# Editing a nanobody against a DUF4124 protein

The target, a DUF4124 domain-containing protein from an unclassified Sphingobacterium: MMVLALVIGVATMSFKMASSSQVFHYTDTADPGNFANPANWEPGGVTGGCTPGETYPCEITVEDQQDLITQLDGKDNEDVLIMADNTRD

The starting nanobody, numbered sequentially: QVQLVESGGGSVQAGGSLRLSCAASGNIRSIKALGWFRQGPGKEREGVASIHRVRGDTYYTDSVKGRFTISQDNAKNTIYLQMNSLKPEDTAMYFCAGLRLGRTGYLDVEEYAYWGRGTQVTVSS

This is the structural model for those sequences.
Amino acid sequence: MMVLALVIGVATMSFKMASSSQVFHYTDTADPGNFANPANWEPGGVTGGCTPGETYPCEITVEDQQDLITQLDGKDNEDVLIMADNTRD
Amino acid sequence: QVQLVESGGGSVQAGGSLRLSCAASGNIRSIKALGWFRQGPGKEREGVASIHRVRGDTYYTDSVKGRFTISQDNAKNTIYLQMNSLKPEDTAMYFCAGLRLGRTGYLDVEEYAYWGRGTQVTVSS
């Protein structure tokens, strides 16, 4: 599969330079039990991935930190579980 | 458990319109998205459209873009599929389905856990 090493890194770099999403992960530390509090979310994915479960949100993909704050505003815990990419125990 | 009940199917001539409804009841807290799937005669079931229950993001298969619109009324736990410019190829049993928390395959049949009984749509030429 020699695909496409010829897709010059320029085109690929253009897509990488367009900032369109960030992953945040939930820690339940700053304000335990309040899934919609942005203080409970840290940049980046969970190292090693999320274990299966439905108790806590795990990772969420948003545009940036301001978008995270906006999207979480007014949400309850059930909403945030639904909004998350995945969940954990 | 979760119950999904479809309505609004029927027969129309090509170029016509139909609006499908799906009411969800039971433990809907476990559902992150609701969607429409269809199965034509002799074909495998395929994703048509889906909508995220909280974010409102919508997903469509290419063959229905511009003709079908999915929407929701969260107060009634109901989604709708407005089908315009119908073609004979749209003839199928249409199923409402629910995607569980933690899944991301919004049009992938194998990702959906809850299923309605279906409503028939027949488009004659």

The site includes a helical stretch of the target from Glu78 to Met83, strand residues such as Thr61, Asp85 and Thr87, and a loop carrying Glu54. All structures and binding outcomes here are computed, with no measurements behind them. Each variant is compared with the template, the best design so far.

## 1. H52I, V54T and L101M

The binder's His52 hydrogen-bonds to the target's Ile82 backbone, Val54 rests on Lys75, Asp79, Ile82 and Met83, and Leu101 lies against Leu81 and Ile82. What do these edits do to the strength of the complex?

They greatly weaken it in the prediction, leaving no reliable pose. Isoleucine lacks a hydrogen-bonding side chain and threonine adds polarity to a largely greasy contact, but any of the three could be responsible.

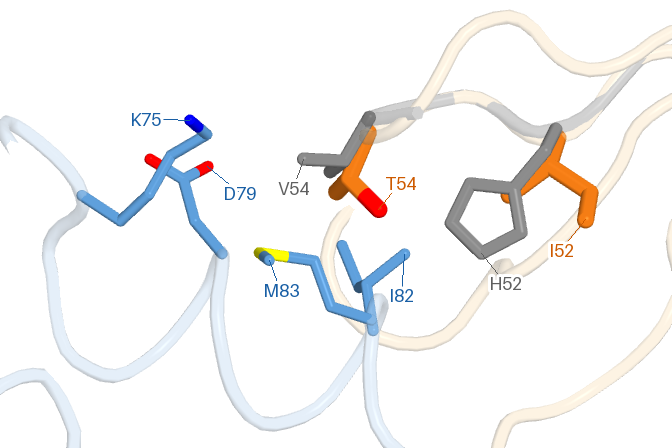
V54T and H52I overlaid on the template's pose near Ile82 and Met83, with old side chains gray, new ones orange and target residues blue. Dashes in these pictures mark polar contacts in a single prediction; the text counts only contacts that most of the models share.

## 2. V54F, R100K and G102I

Binder Val54 sits against the helix, while Arg100 grazes the target's Glu54 and Gly102 brushes Asp85 and Asn86. How do these edits change affinity?

They probably lower it sharply, and no dependable complex emerges. Phenylalanine may be too bulky for valine's place, though it is not tested alone.

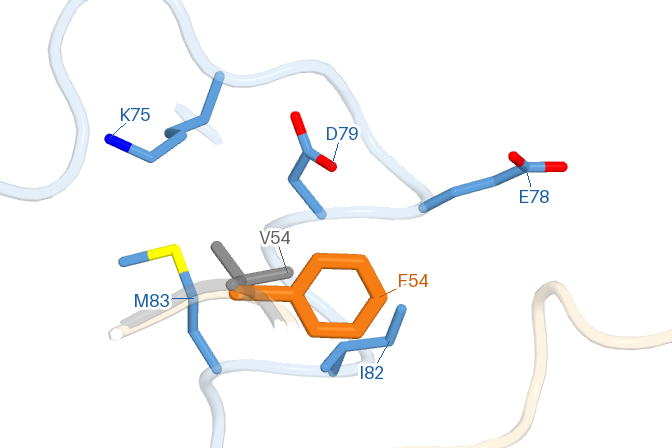
V54F overlaid on the template's pose beside target Asp79, Ile82 and Met83.

## 3. H52N and G102R

Binder His52 bonds to the Ile82 backbone and leans on Ile82 and Met83, while Gly102 hardly reaches the target. Are these edits tolerated without loss of affinity?

Yes, and predicted affinity even improves, so this becomes the template. Asn52 keeps the hydrogen bond without the packing, and Arg102 settles against the target's Glu54, although binder Lys32 loses its bond to the Ala84 backbone. Either the compact amide or the added loop contact could explain the gain.

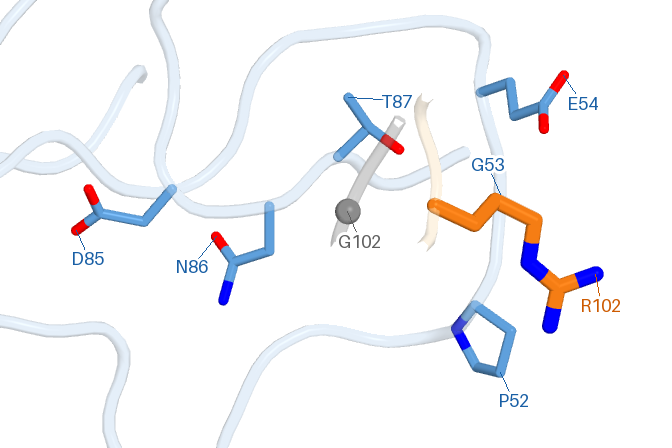
G102R near target Gly53, Glu54 and Thr87.

## 4. R29F and L101P

Binder Arg29 forms a salt bridge with the target's Glu78, and Leu101 touches Glu54, Leu81 and Ile82. Is this variant a poorer binder than the template?

Yes, it is predicted to be far poorer, with no convincing pose. Phenylalanine removes the charge pairing and proline constrains CDR3, and either might do the damage.

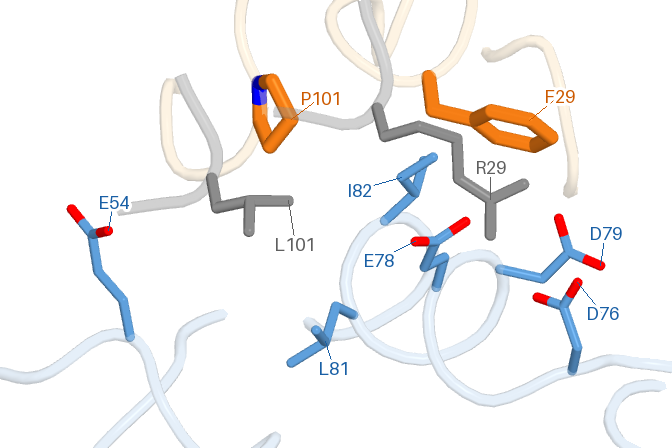
L101P and R29F with target Glu54, Glu78, Leu81 and Ile82.

## 5. R55Y

Binder Arg55 hydrogen-bonds to Gln71 and the Thr61 backbone, and lies against Met83. What happens to binding with tyrosine here?

It probably deteriorates severely, and the binder finds no clear placement. A rigid ring presumably cannot mimic a long, flexible chain that delivers a hydrogen-bond donor to the strand.

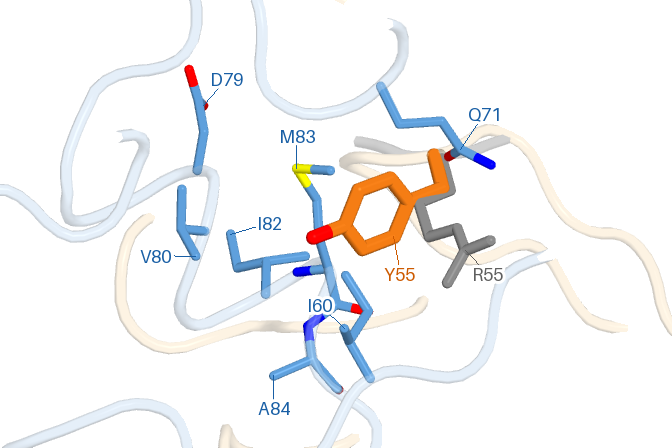
R55Y overlaid on the template's pose near target Ile60, Gln71 and Met83.

## 6. K32F and T104H

Binder Lys32 lies along Ile82 and bonds to the Asp85 backbone, whereas Thr104 only skims Asp85 and Asn86. What do these edits do to the complex?

They weaken it greatly in the model, which yields no trustworthy pose. Losing lysine's amine is a plausible cause, but the histidine may contribute.

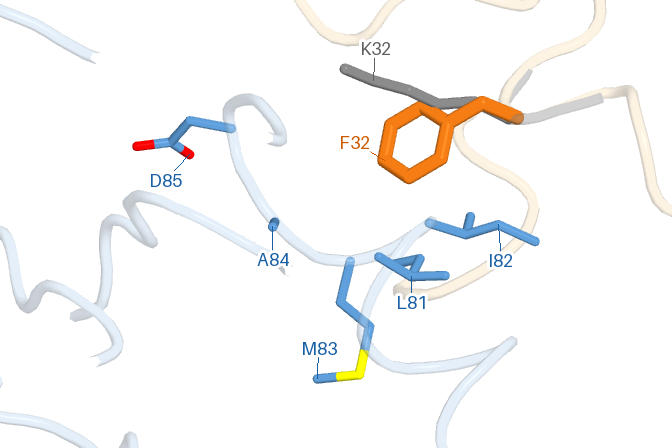
K32F overlaid on the template's pose beside target Ile82, Ala84 and Asp85.

## 7. S30N

Ser30, in the binder's CDR1, has no lasting contact with the target. How does asparagine here change affinity?

It probably raises it, and the variant becomes the template. Asn30 only grazes the target's Glu54, too little to explain the gain; an effect on loop shape is possible.

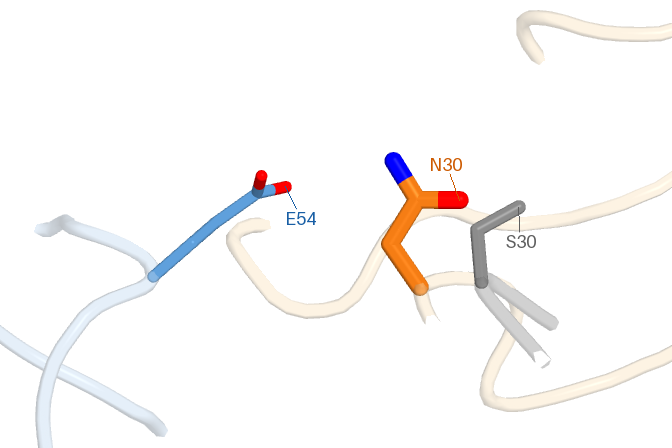
S30N near target Glu54.

## 8. R55P

Binder Arg55 still bonds to the Thr61 backbone and rests on Met83. Is proline tolerated?

No, predicted affinity falls steeply and the pose becomes uncertain. Proline has neither the reach nor the donor group, and may also distort CDR2.

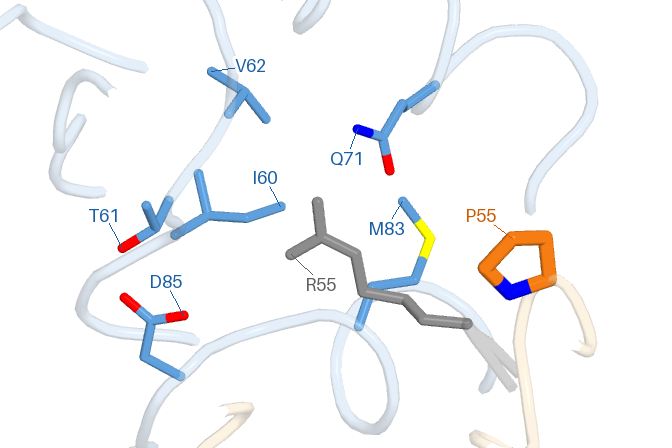
R55P near target Thr61, Gln71 and Met83.

## 9. L101R and R102G

Binder Leu101 nestles against Glu54, Leu81 and Ile82, its backbone bonding to Thr87. Arg102 covers the target's Gly53 and Glu54, its own backbone bonding to the latter. Is this variant a poorer binder?

Yes, much poorer by prediction. Arg101 retains only Leu81, and Gly102 just brushes Thr87. CDR3 seems to lose its hold on the target's loop and part of the helix.

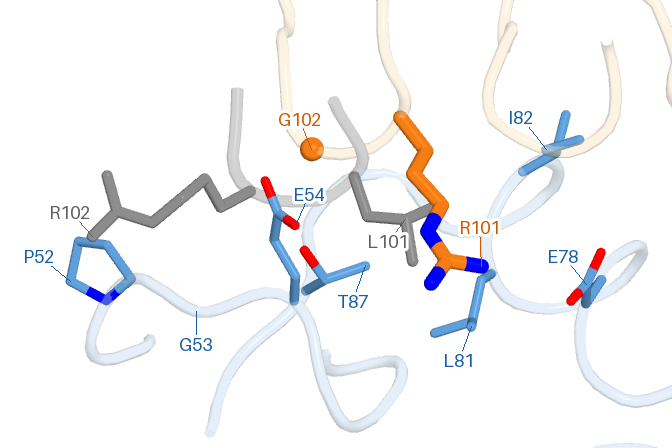
L101R and R102G among target Glu54, Leu81, Ile82 and Thr87.

## 10. R55K, R100I and L101R

In the template, Arg55 reaches Thr61 and Met83, Arg100 forms a salt bridge with the target's Glu54, and Leu101 spans loop and helix. What happens to binding with these edits?

It probably deteriorates. Lys55 preserves the Thr61 bond and touches Ile60, Gln71 and Met83. However, Ile100 loses the bridge, and Arg101 keeps Leu81 and Ile82 but gives up Glu54 and Thr87, making the CDR3 edits the likelier cause.

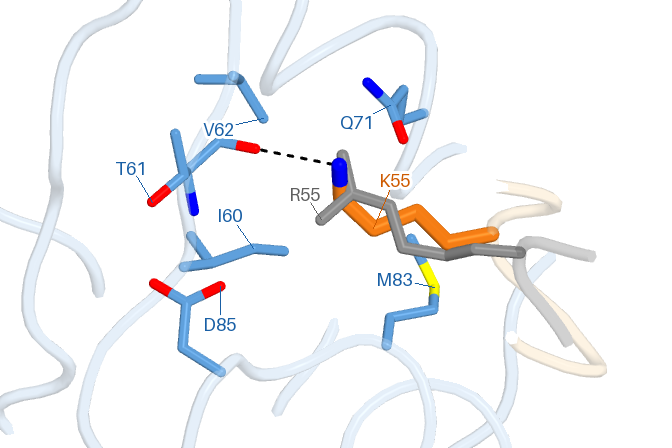
R55K beside target Ile60, Thr61, Gln71 and Met83.

## 11. R53V, V54H and R100Q

Binder Arg53 lightly touches Ile82, Val54 sits on Asp79, Ile82 and Met83, and Arg100 pairs with the target's Glu54. What do these edits do to the complex?

They are predicted to weaken it badly, leaving no credible pose. Two positive charges disappear opposite an acidic target, and a polar ring meets a greasy patch; their effects cannot be separated.

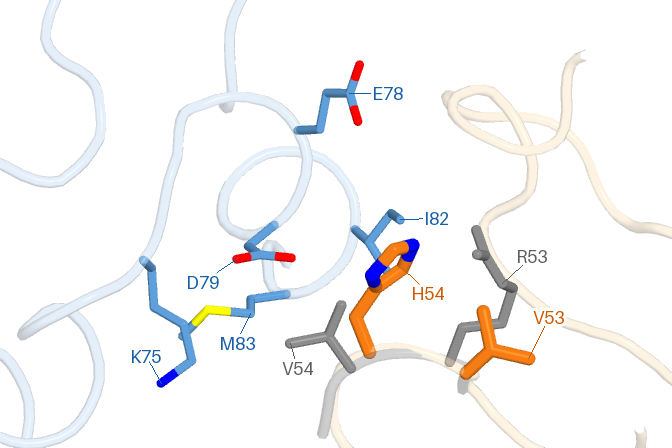
V54H and R53V overlaid on the template's pose near target Asp79, Ile82 and Met83.

## 12. R29L, R55P and L101F

Binder Arg29 pairs with Glu78, Arg55 bonds to Thr61, and Leu101 contacts Glu54, Leu81, Ile82 and Thr87. How do these edits change affinity?

They probably lower it drastically, with no settled pose. R55P did this alone, so the variant says little about the other two edits.

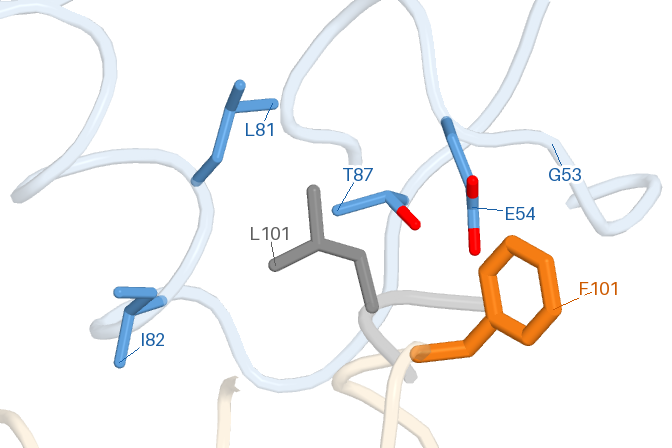
L101F overlaid on the template's pose near target Glu54, Leu81 and Ile82.

## 13. V54I, R102G and A113D

Binder Val54 rests on Asp79, Ile82 and Met83, Arg102 lies on the target's loop, and Ala113 makes no steady contact. Are these edits tolerated?

Yes, with predicted affinity about unchanged, so the template stays. Ile54 keeps valine's contacts and adds Lys75, Gly102 only skims Gly53 and Thr87, and Asp113 remains uninvolved. Arg102 appears dispensable, although a gain elsewhere could mask its loss.

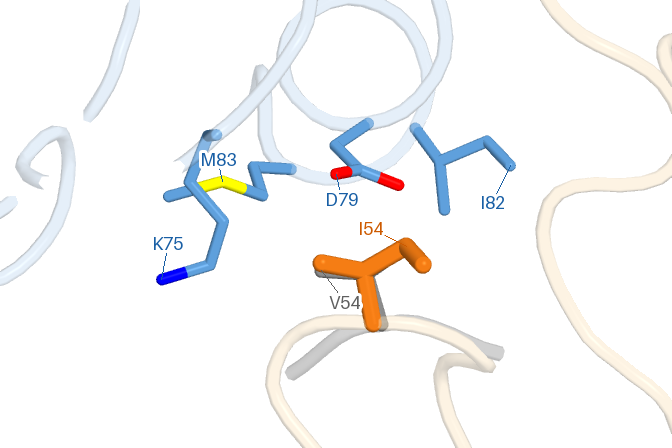
V54I against target Lys75, Asp79, Ile82 and Met83.

## 14. R29K, R102S and E110D

Binder Arg29 bridges to Glu78, Arg102 touches the target's Gly53 and Glu54, and Glu110 has no regular partner. Is this variant a poorer binder?

No, it is predicted to be better, and becomes the template. Lys29 rests on Glu78 without the salt bridge, Ser102 keeps the packing and backbone bond to Glu54, and Asp110 gains no contact. This does not explain the improvement, but suggests that position 102 can work through its backbone.

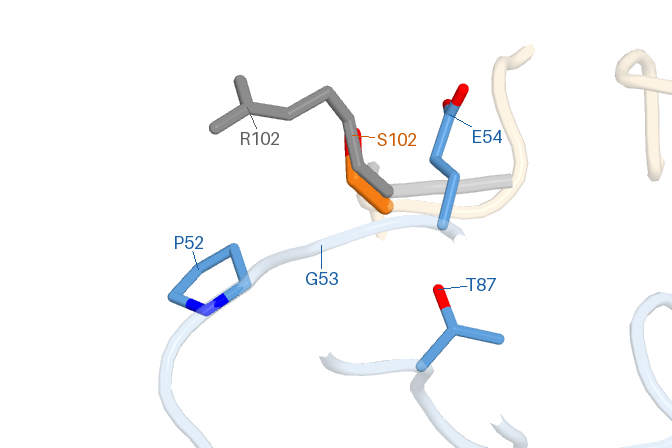
R102S near target Gly53, Glu54 and Thr87.

## 15. L101R

Binder Leu101 lies against Glu54, Leu81 and Ile82, and its backbone now bonds to both Glu54 and Thr87. What happens to binding with this edit alone?

It probably deteriorates sharply. Arg101 touches Leu81 and bonds to the Glu54 backbone, but loses Ile82 and Thr87, while binder Ser102 loses its bond to Glu54. Leucine's compact, nonpolar shape apparently seats the loop in a way arginine cannot.

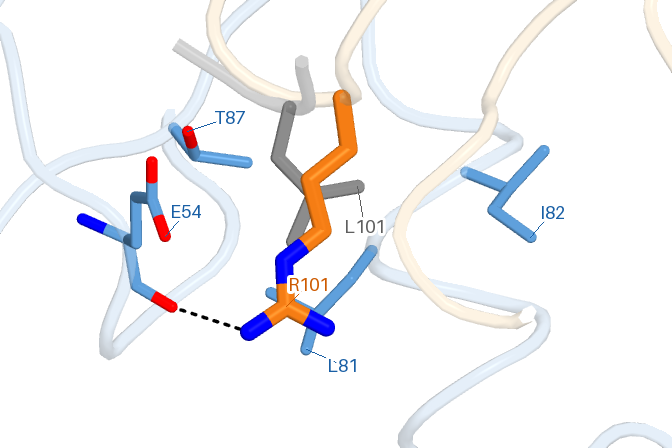
L101R among target Glu54, Leu81, Ile82 and Thr87.

## 16. L101G and S102R

Binder Leu101 links the target's helix and loop, while Ser102 bonds to Glu54. What do these edits do to the complex?

They greatly weaken the modelled complex, whose pose is no longer reliable. Earlier templates accommodated Arg102, so removing leucine's side chain is the likelier cause.

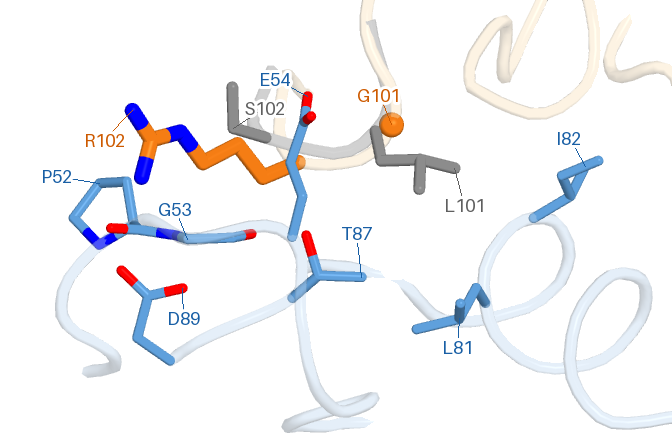
S102R and L101G overlaid on the template's pose near target Glu54, Leu81 and Ile82.

## 17. N52W and R100V

Binder Asn52 bonds to the Ile82 backbone, and Arg100 pairs with the target's Glu54. How do these edits change affinity?

They probably lower it steeply, and no firm pose results. Tryptophan may crowd the helix and valine cannot form the salt bridge; either could be responsible.

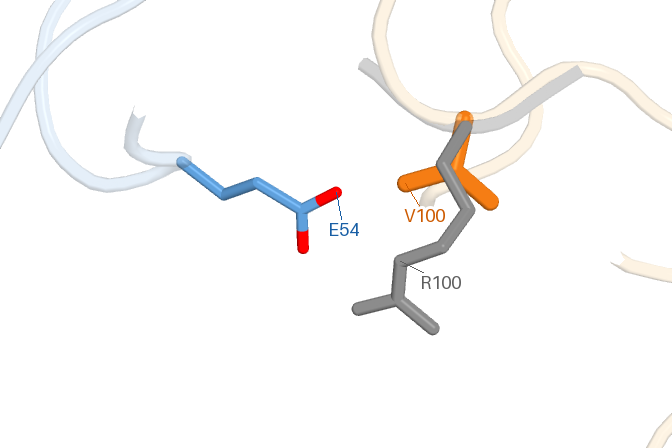
R100V overlaid on the template's pose near target Glu54.

## What the target wants

The best design is variant 14, carrying R29K, S30N, H52N, G102S and E110D. Its interface is confidently modelled, and its predicted binding is far better than the starting nanobody's.

Its sequence: QVQLVESGGGSVQAGGSLRLSCAASGNIKNIKALGWFRQGPGKEREGVASINRVRGDTYYTDSVKGRFTISQDNAKNTIYLQMNSLKPEDTAMYFCAGLRLSRTGYLDVDEYAYWGRGTQVTVSS

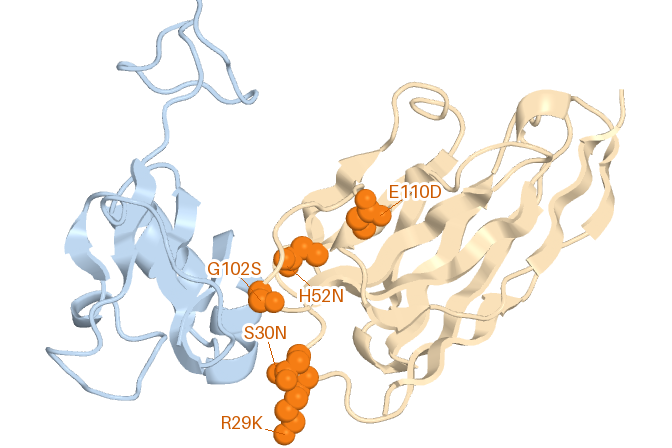
The final complex, with the target pale blue, the binder pale orange and side chains that differ from the start as orange spheres.

The predictions favor compact nonpolar side chains on the target's Leu81, Ile82 and Met83: leucine at binder position 101 and valine, or perhaps isoleucine, at 54. Around these, they favor hydrogen-bond donors aimed at the target's backbone, with Asn52 reaching Ile82, Lys32 reaching Asp85 and Arg55 reaching Thr61.

The target's Glu54 is met by the charge of Arg100 and the backbones of Leu101 and Ser102, while Lys29 rests on Glu78. Asparagine is preferred to serine at 30, for reasons the contacts leave unclear.

The clearest things to avoid, each predicted to be costly alone, are tyrosine or proline at 55 and arginine at 101. Aromatic replacements at 29, 32, 52 and 54, and removal of Arg100, also look unfavorable, though they appear only alongside other edits.